Nanobody mutations against a DUF1905 protein

The surface this nanobody covers is a patch of strands and neighbouring loops, with a mix of hydrophobic and polar side chains, on a DUF1905 domain-containing protein from Actinomycetes. The structures and binding effects described here, however plausible, are computed and have not been measured.

Target sequence: MPTFTAEIHRFPGPGGWHYVPVPPETADHFAPGMTRVAARIGATHWATSLLPKGDGTRFLALKAAVRKSEGLHEGDVVTVELEPGHRGG

Starting nanobody: QVQLVETGGGLVQAGGSLRLSCAASGSTSSLASVGWFRQAPGKEREFVATILLFLGSTYYADSVKGRFTISRDNGKNMVYLQMHSLKPEDTAIYYCAASPDGPGGDPSDYEYWGQGTQVTVSS

In silico complex, binder last:
């Protein structure tokens, strides 16, 4: 079960969201492109997608509910566990 | 609160083109992404395309890559889905969806939904 540690970044501007970069060695466990995954930080699980960033890497968005549950902010370092998407969609 | 209204659906022959529009109103400045989904009879709602409103990055389902283009106006209040080279299997109700938190390829990633617009592609 792939696990990685990353710093939380934020895209600039209004409506900019928080994300974590996914190391290539972790991302390579999953199908290329936009790919559904199940993610966990601490006690919080959520479904999301690995998203291509355009530079050959992928990232995960960190939803506000996840950040609130775990007390996460830009600049924090988190450990993320990934699994293949929960359903075929 | 955000309301989404789709327009532009209709009947078109295979190989034809159609442009769908999604108008957003209400507290739209908090939105991070807008996407399009579609649902054919007897099937689950499936991802079509999404756009990140701040970055302008776009993502597409494999089944529509090269044929469909998602875009937005400068104000983030209108999002479009330009469809070319339409096929009978593109027949579906097309839904606009929006998220304040970030995109995804699943309906559960989106908080706000329009009522849908029918696209019918005849052979």
């Amino acid at each position: 079960m792939p696990t990685f540690t990353a710093e939380i970044h934020r895209f600039p501007g209004p409506g900019g969201w928080h994300y974590v970069p996914v190391p290539p060695e972790t991302a390579d466990h999953f199908a290329p492109g936009m790919t559904r995954v199940a993610a966990r930080i601490g006690a919080t699980h959520w479904a999301t997608s690995l998203l291509p960033k355009g530079d050959g890497t992928r990232f995960l968005a960190l939803k506000a509910a996840v950040r609130k549950s775990e007390g996460l902010h830009e600049g924090d370092v988190v450990t993320v566990e990934l699994e293949p998407g929960h359903r075929g969609g | 609160q955000v309301q989404l209204v789709e327009t532009g659906g209709g009947l078109v022959q295979a190989g034809g083109s159609l442009r769908l529009s999604c108008a957003a109103s209400g507290s739209t400045s908090s939105l991070a992404s807008v996407g399009w989904f579609r649902q054919a009879p007897g099937k689950e709602r499936e991802f079509v395309a999404t756009i990140l409103l701040f970055l302008g990055s776009t993502y597409y389902a494999d089944s529509v890559k090269g044929r469909f283009t998602i875009s937005r106006d400068n104000g983030k209040n209108m999002v479009y889905l330009q469809m070319h080279s339409l096929k009978p299997e593109d027949t579906a109700i097309y839904y606009c969806a929006a998220s304040p938190d970030g995109p995804g390829g699943d309906p559960s990633d989106y908080e706000y939904w329009g009522q849908g617009t029918q696209v019918t592609v005849s052979s």

Numbering runs sequentially along each chain and follows no antibody scheme. All mutations are in the binder. The starting design, which the modelling cannot place reliably on the target, is the first running best.

True or false: compared with the running best, L55I/D101W/P103M changes binding very little? False; predicted binding deteriorates. The mutant reshapes a CDR2 leucine and puts bulky hydrophobic side chains into CDR3. Neither design settles on the target, so contacts cannot explain the difference.

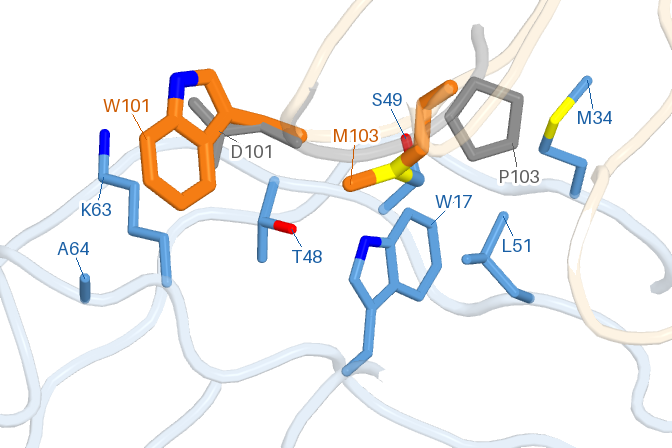
D101W and P103M near target Trp17, Leu51 and Lys63, with the old binder laid onto the new pose, old side chains gray, new ones orange and target residues blue. Each close-up shows one of several predicted models, with close polar atoms joined by dashes; a bond that most other predictions lack is treated as absent in the text.

How would you rate S99D/D101E/P103V, all in CDR3? Beneficial, by prediction, and the mutant becomes the running best. A defined complex now appears. Binder Asp99 forms a salt bridge with target Lys63, and binder Val103 rests against target Leu51. Binder Glu101 lies along target Lys63 and Ala64, hydrogen-bonds to the Ala64 backbone and pairs with target Arg67. Acids beside basic residues and a valine beside a leucine make chemical sense, though no single mutation can take the credit.

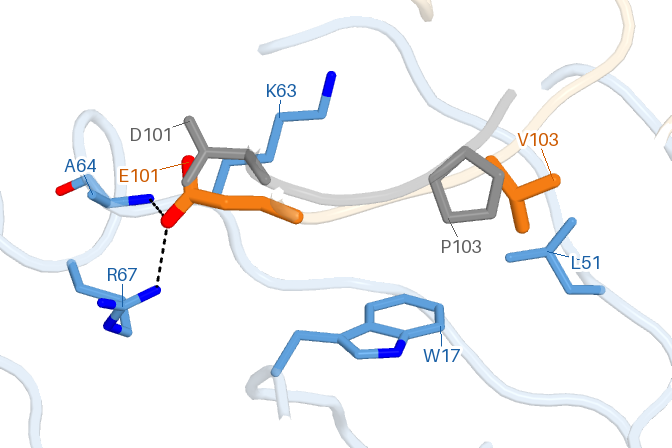
D101E and P103V with target Trp17, Leu51, Lys63, Ala64 and Arg67.

If E101I went into the binder, would the complex be more or less stable? Less stable, in the model. Isoleucine cannot make the glutamate's hydrogen bond or salt bridge, and the binder's placement becomes uncertain. This site probably needs a polar group.

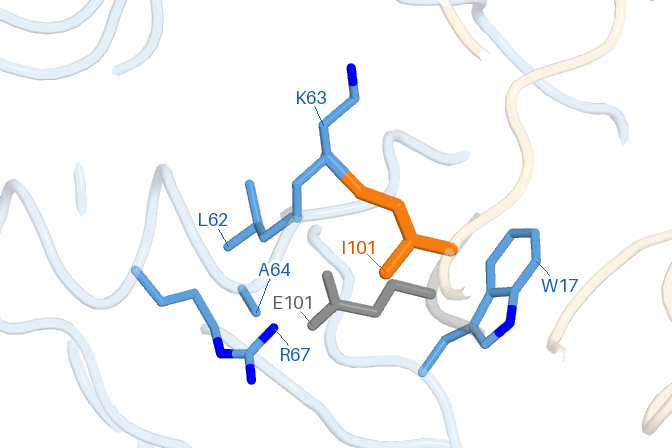
E101I with target Lys63, Ala64 and Arg67.

Is it true that P107D changes binding very little? True, as predicted here. The CDR3 proline only grazes target Arg87, and the aspartate finds no lasting partner. An acid near an arginine does not guarantee a salt bridge, and Pro107 stays.

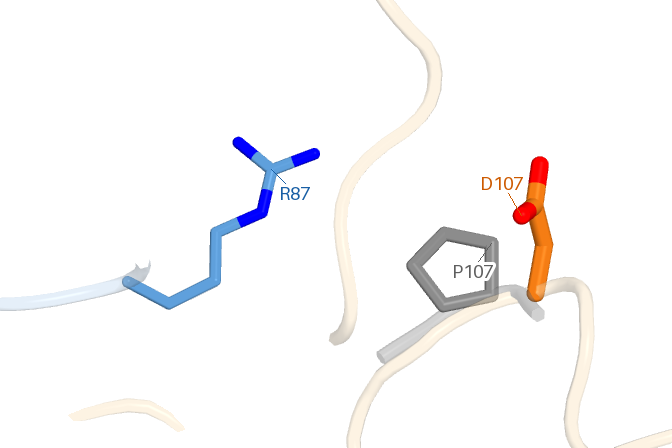
P107D with target Arg87.

How does G102D rate? Most likely neutral for predicted binding, so it is not kept. The CDR3 glycine brushes target Ala61 and Lys63, whereas the aspartate forms a salt bridge with Lys63. Binder residues 101 and 103 also gain contact with target Trp17. However, binder Asp99 loses its bridge to Lys63, binder Glu101 loses target Arg67, and binder Leu52 leaves target Phe59. Gains and losses seem to cancel.

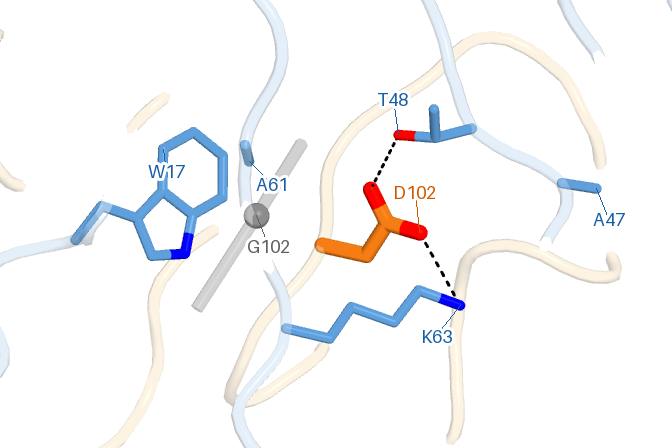
G102D with target Trp17, Ala61 and Lys63.

Would S29T/D99M/G102R make the complex more or less stable? Much less stable, by prediction, with no dependable placement left. The mutant removes the acid paired with target Lys63 and puts a positive charge near that lysine. Either could hurt, and both seem likelier causes than the mild change at the edge of the interface in CDR1.

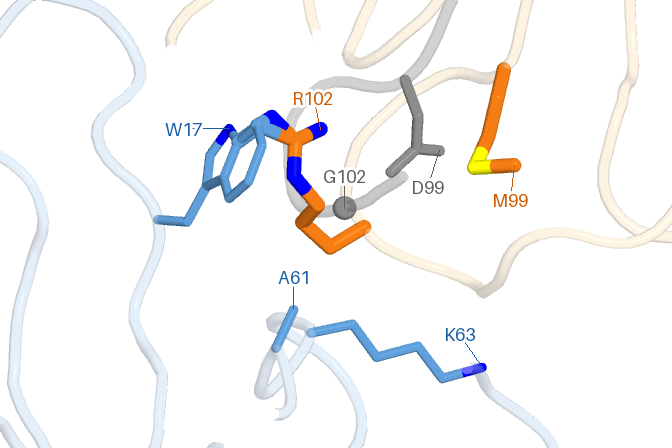
G102R and D99M with target Trp17, Ala61 and Lys63.

True or false: S29P/G104T leaves binding much as it is? True, in the model, and the running best stands. Proline gives up the serine's faint contact with target Pro14 and Gly15. In CDR3, threonine replaces a loosely touching glycine, meets target Thr48 and Ser49, and hydrogen-bonds to target Arg36. Binder Ser108 loses its own bond to that arginine, so this looks like another exchange of partners.

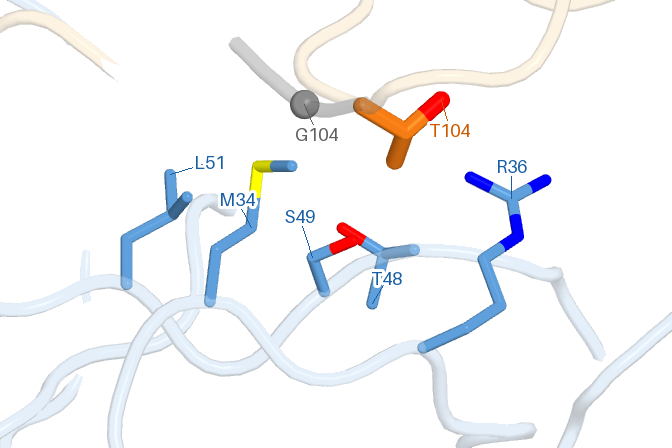
G104T with target Met34, Arg36, Thr48, Ser49 and Leu51.

How would you rate D109R? Very harmful to predicted binding. This CDR3 aspartate forms a salt bridge with target Arg36 and a backbone hydrogen bond with target Lys63. With arginine, the complex is no longer well defined, probably because a positive side chain now faces a positive patch.

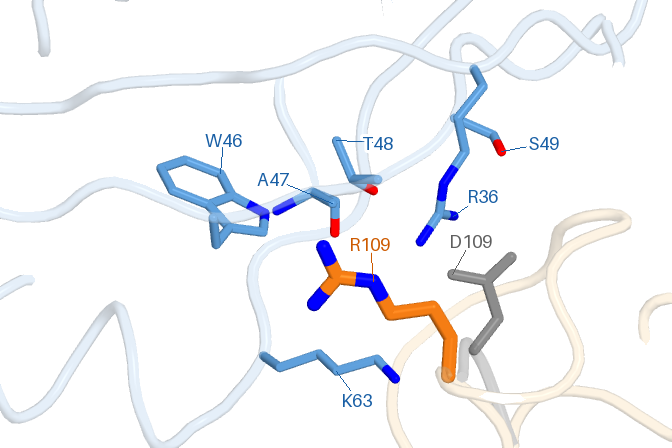
D109R with target Arg36, Ser49 and Lys63, the mutant laid onto the earlier design's pose.

With Y59S/G104Y, is the complex more or less stable? It is predicted to be far less stable, and has no clear arrangement. Binder Tyr59, in CDR2, lies against target Met34 and Pro52 and hydrogen-bonds to the Pro52 backbone. Serine lacks that breadth and reach, while a tyrosine at 104 may crowd target Met34, Ser49 and Leu51. The two effects cannot be separated.

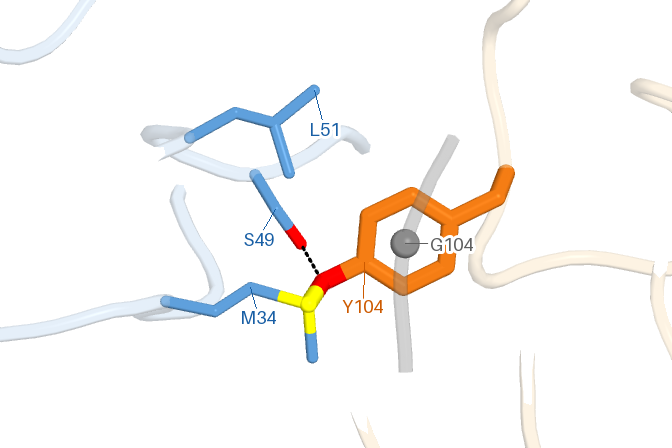
G104Y with target Met34, Ser49 and Leu51.

Is it true that S29K makes little difference? True; modelled binding holds steady. Lysine skims target Pro14 and Gly15 just as serine does, so a positive charge seems tolerable at this margin. Ser29 stays.

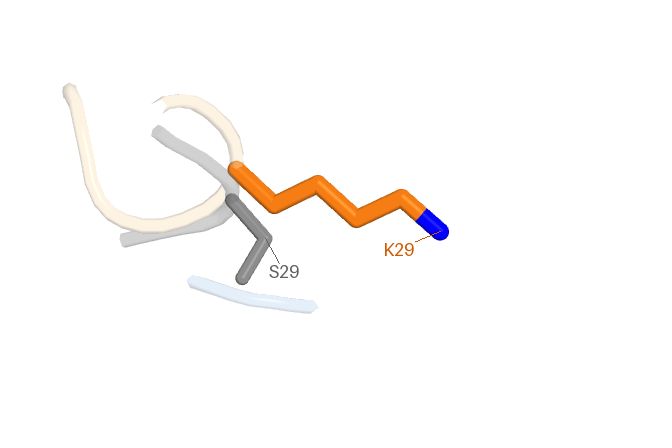
S29K, with no target residue close enough to be drawn.

How does L31I rate? Neutral, the modelling suggests. Neither side chain at this CDR1 position keeps contact with the target, and the mutation is dropped.

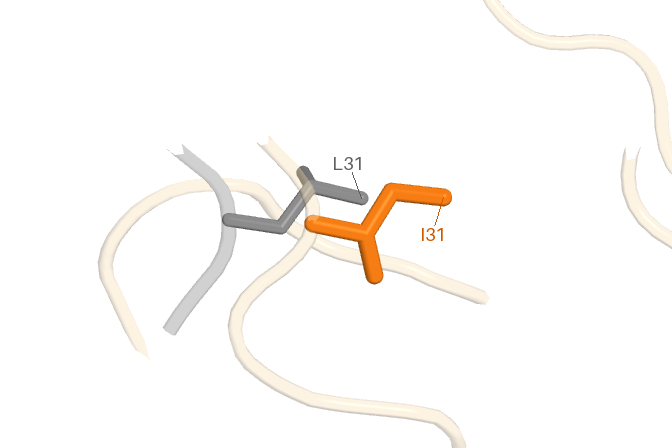
L31I, with no target residue near enough to appear.

If S29Q/E101L went in, would the complex be more or less stable? Far less stable, by prediction, and its geometry becomes unreliable. Binder position 29 has already accepted quite different residues, so suspicion falls on position 101. Like isoleucine, leucine cannot replace the glutamate's bond to the backbone of target Ala64 or complement the nearby positive charges.

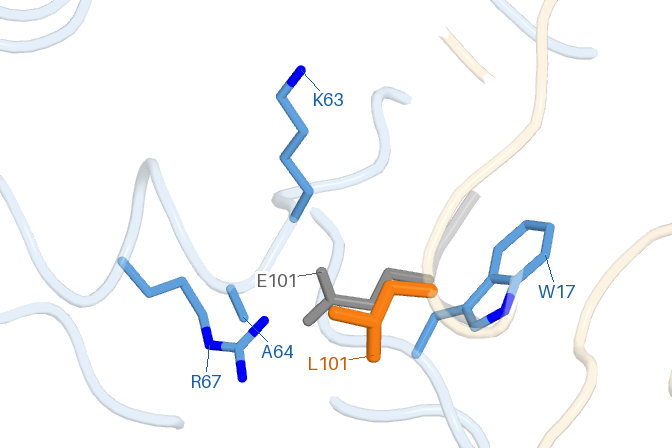
E101L with target Lys63, Ala64 and Arg67.

True or false: Y59T/G102Q/G104L changes binding very little? False; predicted binding deteriorates sharply, and the binder finds no settled position. The tyrosine's contacts with target Met34 and Pro52 are again removed, while two CDR3 glycines gain bulk. Losing the ring is a plausible cause, but crowding or reduced loop flexibility would fit too.

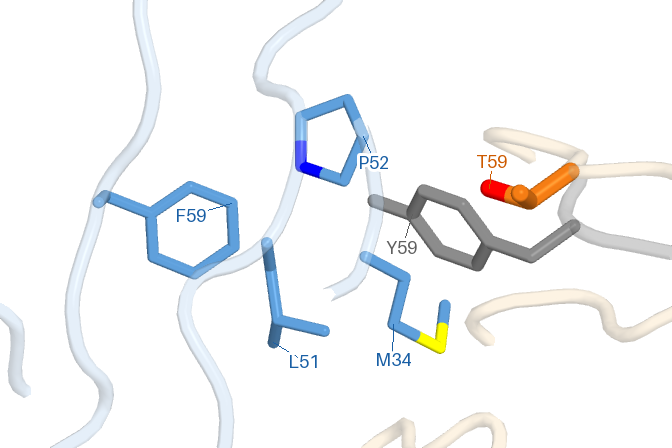
Y59T with target Met34, Leu51, Pro52 and Phe59.

How would you rate G105I? Strongly beneficial, by prediction, and it joins the running best. The CDR3 glycine hardly reaches target Met34 and Ser49. Isoleucine nestles against target Met34 and Thr35, with a backbone hydrogen bond to target Ser49. Binder Val103 gains target Phe59, and binder Asp109 bonds to Ser49. Covering the methionine with a hydrophobic side chain apparently helps seat the loop, even though binder Leu52 leaves Phe59 and binder Glu101 loses its bridge to target Arg67.

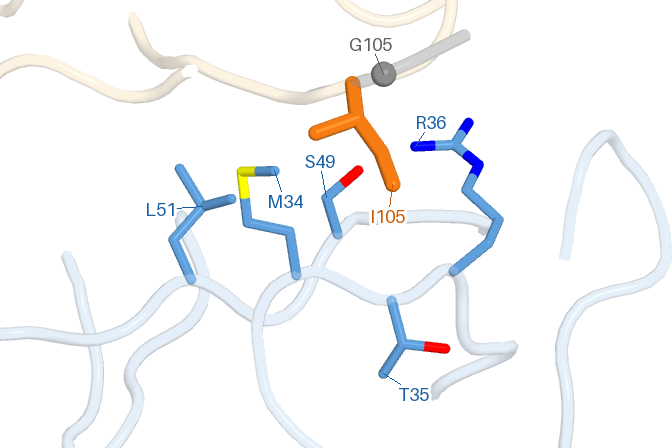
G105I with target Met34, Thr35, Arg36, Ser49 and Leu51.

Would D99S/I105D/S108E make the complex more or less stable? Much less stable, in the model. Binder Asp105 does pair with target Arg36 and bond to target Ser49, and salt bridges appear elsewhere. But binder residues 99 and 108 lose their links to target Lys63 and Arg36, a charge replaces the isoleucine beside target Met34, and binder Val103 leaves target Phe59. The new ion pairs seem unable to repay these combined losses.

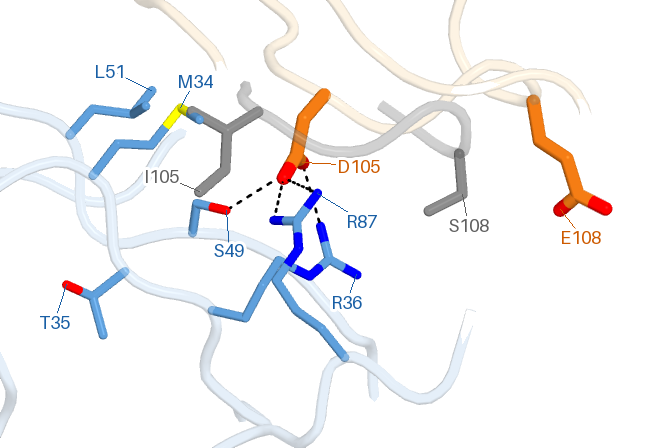
I105D and S108E with target Met34, Thr35, Arg36 and Ser49.

True or false: T28I/F54M changes binding very little? False; predicted binding improves, and both mutations are kept. CDR1 position 28 makes no lasting contact before or after. In CDR2, phenylalanine lies against target Gly13 and Pro14, while methionine keeps only Pro14. The contacts do not explain the gain or show which mutation supplies it.

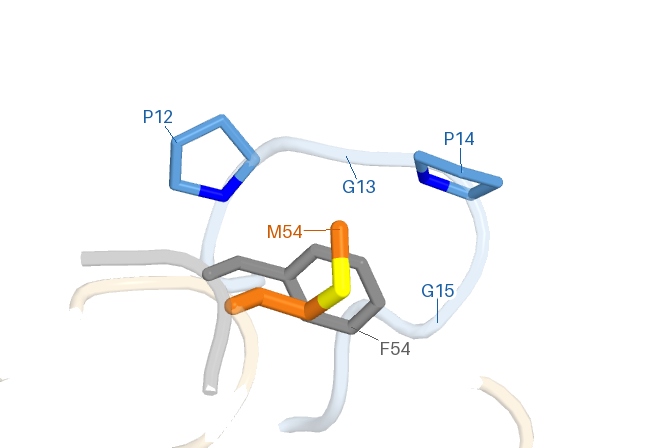
F54M with target Pro12, Gly13, Pro14 and Gly15.

The best design overall carries T28I/F54M/S99D/D101E/P103V/G105I. It is predicted to bind far better than the start, through a confidently modelled interface.

Final nanobody: QVQLVETGGGLVQAGGSLRLSCAASGSISSLASVGWFRQAPGKEREFVATILLMLGSTYYADSVKGRFTISRDNGKNMVYLQMHSLKPEDTAIYYCAADPEGVGIDPSDYEYWGQGTQVTVSS

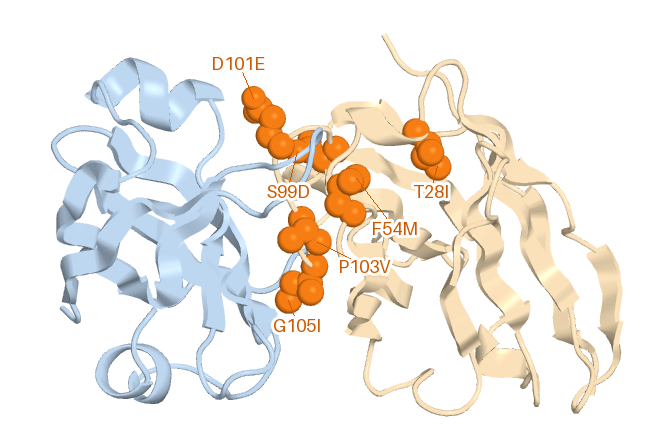
The whole final complex, with the target pale blue, the binder pale orange and side chains that differ from the start as orange spheres.

The predictions favor a CDR3 that combines acidic and hydrophobic side chains. Binder Asp99 pairs with target Lys63, and binder Asp106 and Asp109 pair with target Arg36, supported by a hydrogen bond from binder Ser108. Binder Glu101 reaches the backbone of target Ala64, while its bridge to target Arg67 appears dispensable. Branched hydrophobic residues suit binder position 103, against target Trp17, Leu51 and Phe59, and position 105, against target Met34 and Thr35.

Outside CDR3, the predictions favor keeping binder Tyr59 against target Met34, Leu51 and Pro52, though it is never mutated alone. Binder Ala32, Phe47, Leu52, Met54 and Leu55 add nonpolar contact around target Phe11, Pro14, Trp17 and Met34. The changes to avoid are a positive charge at binder position 109, a hydrophobic residue at 101 and, less certainly, removal of Asp99, an acid at 105 or large side chains at 102 and 104. Binder positions 29, 31 and 107 appear to offer little gain.